A valine on a loop of the tyrosine-protein kinase CpsD sits at the heart of this binding site, touched by all three CDR loops of the starting nanobody.

Target sequence: MAKNNKRGTETKPVSLITLIDKSSPISEQYRTIRTNIQFASTVDHEIKTIVVTSSGAGEGKSTTAANLAVVFANAGQRVLLVDADLRKPTVHKTFHLQNNVGFSNLLSTKETMSNVIQASVVPNLSLLTSGPKPPNPSELLSTARMDQLIRELRGAFDLVIFDMPPIVQVTDAQIMASKVDGTMLVVREDVSSKDAVVKAQKLLQMVNANILGAIYHGTKNAVDQGYYYYGS

Starting nanobody: QVQLQESGGGLVQAGGSLRLSCAASGSISSINAFGWYRQAPGKLRELVAAIGRNGYTIYADSVKGRFTISRDNAKNTVYLQMNSLKAEDTAVYYCNAQRLVRGVQENYWGQGTQVTVSS

That valine is V121, numbering sequentially along each chain rather than by an antibody scheme. The site also includes the target's P123, H96 and I20. Every structure and binding effect described here comes from computation, not measurement. Each round makes replacements in the baseline, the best design so far.

## Round 1: Y56W

Q: The binder's Y56, in CDR2, rests against the target's H96. What does Y56W do?

A: It brings a predicted gain and enters the baseline. W56 keeps H96 and also reaches the target's F95 and V121, probably because its larger ring system spans the gap between them.

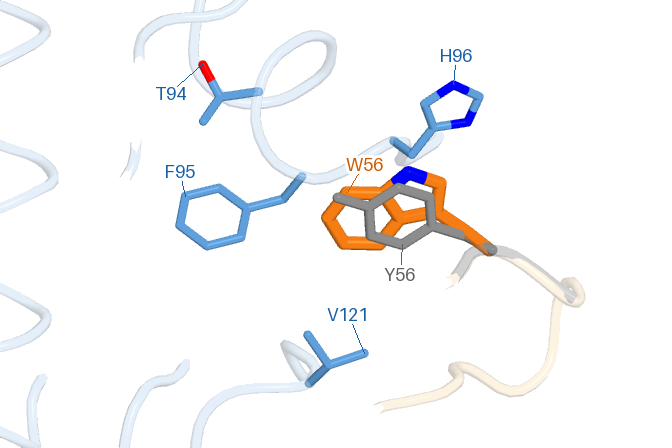
Y56W beside target F95, H96 and V121, with the old side chain gray, the new one orange and target residues blue. Only one of the repeated predictions is pictured each time, with dashes for its possible hydrogen bonds; the text goes by what most predictions agree on, which may be fewer bonds.

## Round 2: L100V+G103K

Q: In CDR3, L100 lies against target Q118 and A119, while G103 grazes target S114, I117, S126 and F157. How does L100V+G103K fare?

A: Predicted binding is far weaker, and the baseline stays. No reliable pose emerges. Valine may be too short, or lysine's charge may suit a largely nonpolar patch poorly, but the effects cannot be separated.

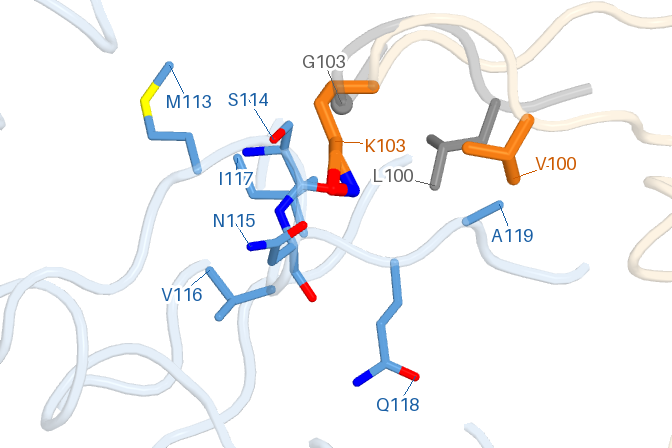
L100V+G103K near target S114, I117, Q118 and A119.

## Round 3: Q105L+N107Y

Q: CDR3's Q105 touches target A119 and hydrogen-bonds to the V122 backbone. Nearby, the binder's N107 meets target P123 and hydrogen-bonds to N124. What follows from Q105L+N107Y?

A: The pair underperforms badly in silico and is dropped. The nanobody cannot be placed with confidence. Leucine cannot make glutamine's side-chain hydrogen bond, and tyrosine needs more room than asparagine, so either could contribute.

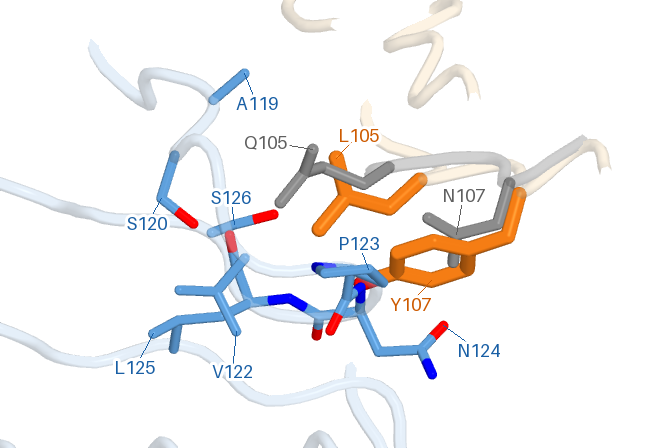
Q105L+N107Y laid onto the baseline pose, with target A119, V122, P123 and N124.

## Round 4: Y59R+G103L

Q: CDR2's Y59 only brushes target I20, and CDR3's G103 offers no side chain to the target patch around I117. What is the effect of Y59R+G103L?

A: It is computed to be favorable, and both replacements carry forward. L103 nestles against target M113, S114 and I117, while R59 remains marginal. Elsewhere, W56 gains a hydrogen bond to target H96, and Q105 shifts its packing from target A119 to N124. Leucine covering nonpolar surface is the likelier cause, though it is not tested alone.

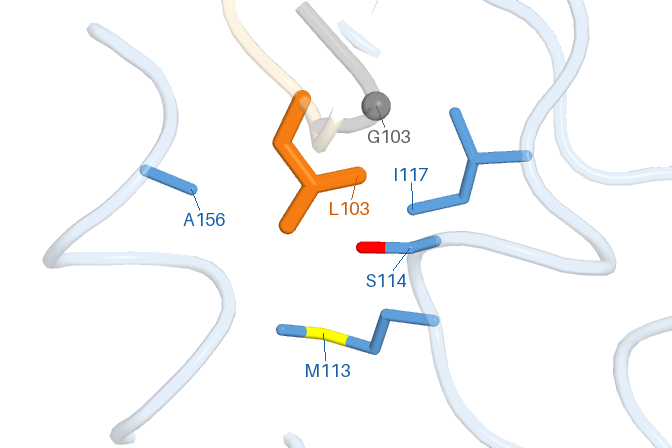
G103L with target M113, S114, I117 and A156.

## Round 5: W56L+N107K

Q: The binder's W56 now contacts target F95, H96 and V121, and its N107 still engages target P123 and N124. What happens with W56L+N107K?

A: The result is a large predicted loss, so neither is kept. There is no dependable pose to inspect. Losing the broad aromatic face could matter, as could exchanging a compact amide for a long, charged chain.

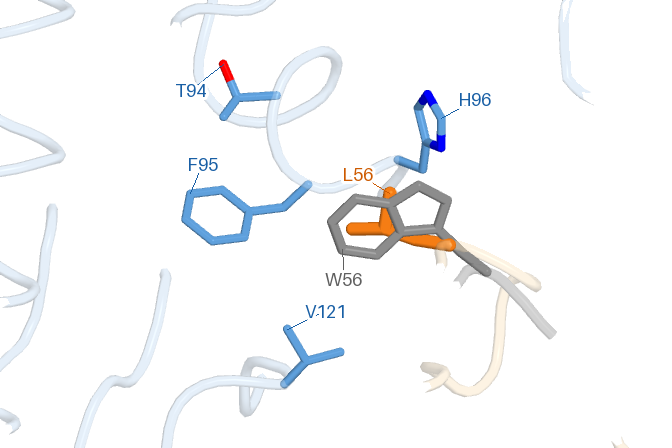
W56L with target F95, H96 and V121.

## Round 6: G52L+Q105N

Q: CDR2's G52 scarcely reaches target V121. CDR3's Q105 now sits against target N124 and hydrogen-bonds to S126 and the L125 backbone. How does G52L+Q105N compare?

A: It is predicted to bind better and becomes the baseline. L52 covers target H96 and V121. N105 packs against target A119, N124 and L125, and hydrogen-bonds to the backbone of S120, V122 and L125, while its own backbone bonds to target N124 and S126. The binder's L103 adds contacts with target S126 and F157, and Q98 bonds to the target's V122 backbone, although W56 loses target F95 and its bond to H96.

Leucine plausibly fills a gap while the shorter amide fits the target's loop more closely, but neither can be credited separately.

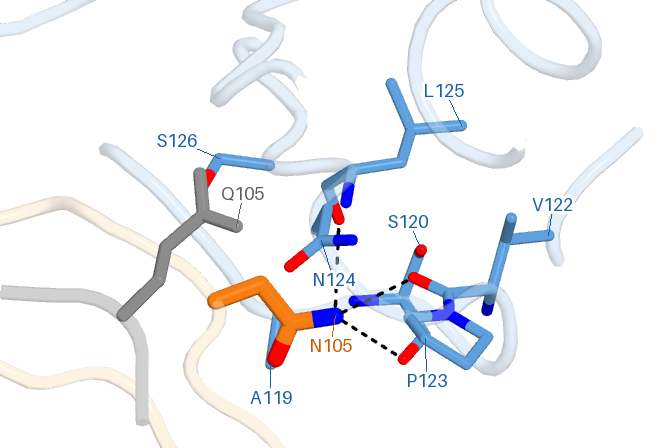
Q105N with target S120, V122, N124, L125 and S126.

## Round 7: N32G+V104L

Q: CDR1's N32 touches target A119, and CDR3's V104 leans on target R78 and F157. What does N32G+V104L bring?

A: Predicted binding is about the same, and the baseline stands. G32 has no consistent contact, while L104 keeps valine's partners. This suggests that the contact from position 32 is minor and that position 104 accepts either aliphatic side chain, unless opposing effects cancel.

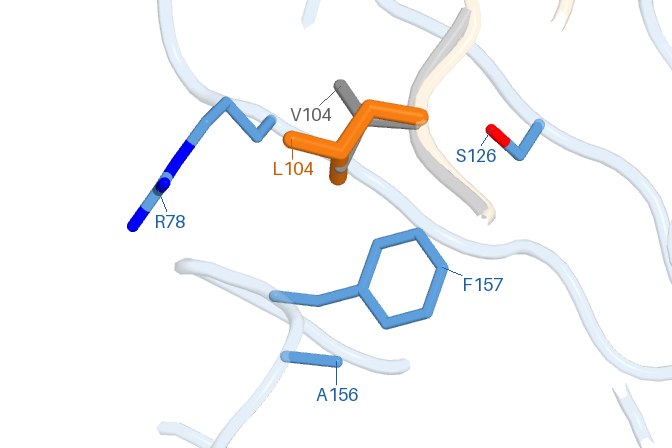
V104L with target R78, S126, A156 and F157.

## Round 8: N107Y

Q: CDR3's N107 lies against target P123 and hydrogen-bonds to N124. What does N107Y do alone?

A: It is computed to be strongly unfavorable and is discarded. Y107 retains both partners and a hydrogen bond, so its own contacts do not explain the loss. However, L103 loses target S114 and S126, and V104 loses target R78, hinting that the bulky ring displaces CDR3. This replacement may also account for round 3.

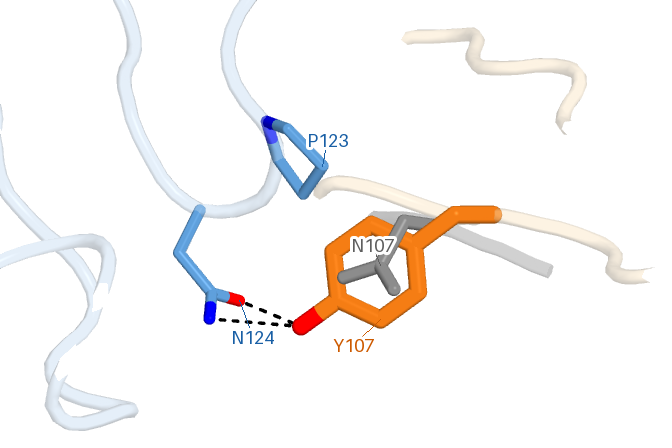
N107Y beside target P123 and N124.

## Round 9: L103V

Q: CDR3's L103 covers target M113, S114, I117 and F157, and its backbone bonds to target S126. Where does L103V lead?

A: It performs about equally in silico, so leucine stays. V103 keeps everything except S114, while its neighbor V104 loses target F157. A smaller hydrophobic side chain appears sufficient for this patch.

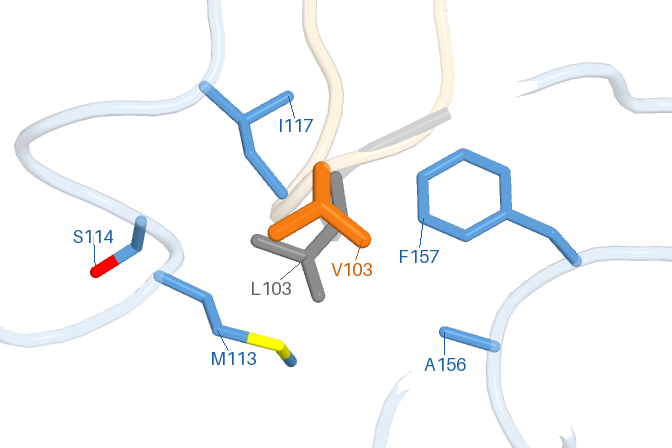
L103V with target M113, S114, I117 and F157.

## Round 10: N54L+N107S

Q: CDR2's N54 hydrogen-bonds to the target's H96 backbone, and CDR3's N107 meets target P123 and N124. What comes of N54L+N107S?

A: The pair is computed to be roughly neutral and is not adopted. L54 makes no lasting contact, and S107 only skims its partners. Both hydrogen bonds therefore seem dispensable, and the trouble with tyrosine at position 107 looks more like excess bulk than the absence of asparagine.

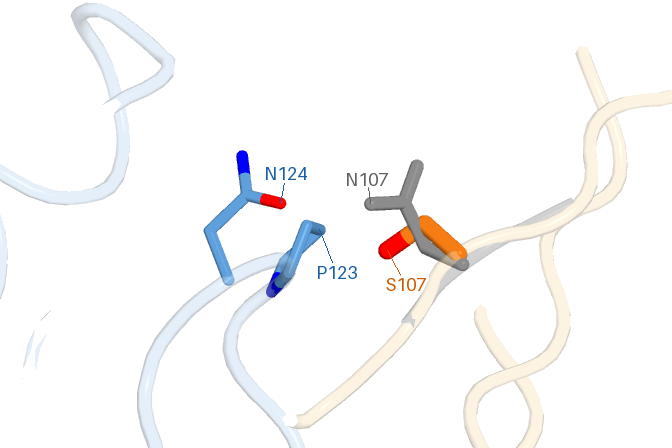
N107S beside target P123 and N124.

## Round 11: L100W

Q: CDR3's L100 lies along the target strand at I117, Q118 and A119. How does L100W fare?

A: It is predicted to bind far worse, and leucine remains. W100 keeps those partners and adds target S126, but other binder residues lose target contacts: A33 with V121, L52 with H96, and Q98 with V122. The large ring may lever the nanobody away from the center of the site.

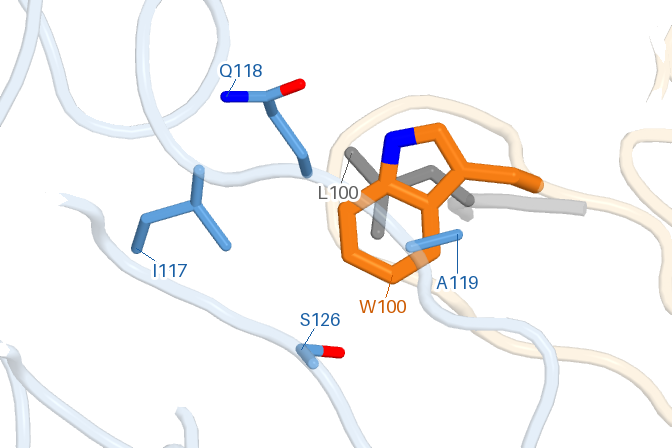
L100W with target I117, Q118, A119 and S126.

## Round 12: W56T+I58V

Q: In CDR2, W56 spans target H96 and V121, and I58 presses on target I20. What is the effect of W56T+I58V?

A: The variant underperforms in silico and is set aside. T56 reaches only H96, and V58 hardly meets target L19 and I20. Both smaller side chains give up packing, which probably explains the loss, though their shares are unknown.

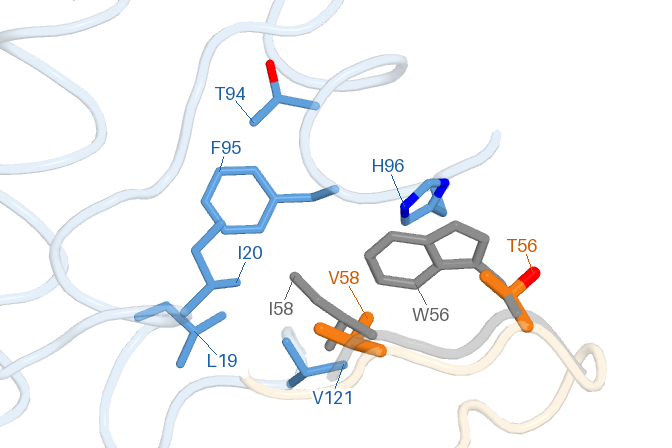
W56T+I58V with target L19, I20, H96 and V121.

## Round 13: L52I

Q: CDR2's L52 contacts target H96 and V121. What happens with L52I?

A: Predicted binding is essentially unchanged, and the baseline is retained. I52 holds both contacts. The binder's A33 and A50 lose target V121 and Q98 loses its bond to target V122, while W56 regains one to target H96. Either isomer seems able to fill this space.

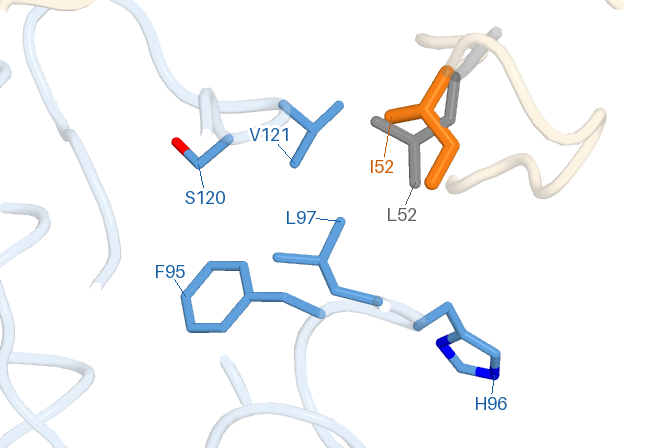
L52I with target F95, H96 and V121.

## Round 14: W56T+L100H

Q: The binder's W56 rests on target H96 and V121, and its L100 on target I117 through A119. How does W56T+L100H compare?

A: A large predicted loss leaves the baseline in place. The model gives no trustworthy pose. Threonine presumably sacrifices packing as in round 12, and histidine's polar ring may match the strand poorly, but neither is isolated.

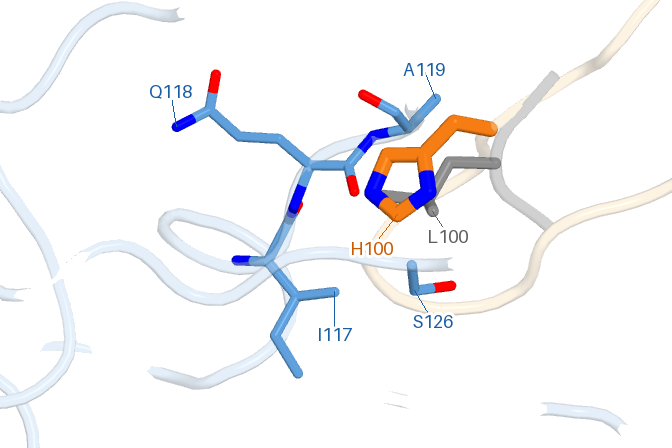
L100H laid onto the baseline pose, with target I117, Q118, A119 and S126.

## What the predictions favor

The best design comes from round 6 and carries G52L+Y56W+Y59R+G103L+Q105N. It is predicted to bind far better than the starting nanobody, with a confidently modelled interface.

Final sequence: QVQLQESGGGLVQAGGSLRLSCAASGSISSINAFGWYRQAPGKLRELVAAILRNGWTIRADSVKGRFTISRDNAKNTVYLQMNSLKAEDTAVYYCNAQRLVRLVNENYWGQGTQVTVSS

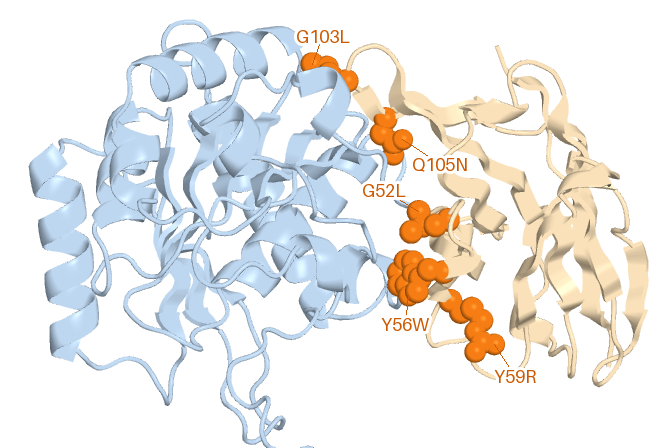
The final complex, with the target pale blue, the binder pale orange and side chains that differ from the start as orange spheres.

In CDR2, the predictions favor tryptophan at 56 and leucine or isoleucine at 52, together covering target H96 and V121. In CDR3, they favor leucine at 100 along the target strand, leucine or valine at 103 against target M113, I117 and F157, and asparagine at 105 to hydrogen-bond with the target's backbone. The support for positions 52, 103 and 105 comes from paired replacements. The binder's I58 and framework supply further contacts around target L19, I20 and K22.

Binder positions 32, 54 and 104 appear more forgiving, and 107 accepts a small polar residue, either asparagine or serine. The clearest things to avoid are bulky aromatics at 100 and 107, and every variant that shrinks W56 also has weaker predicted binding.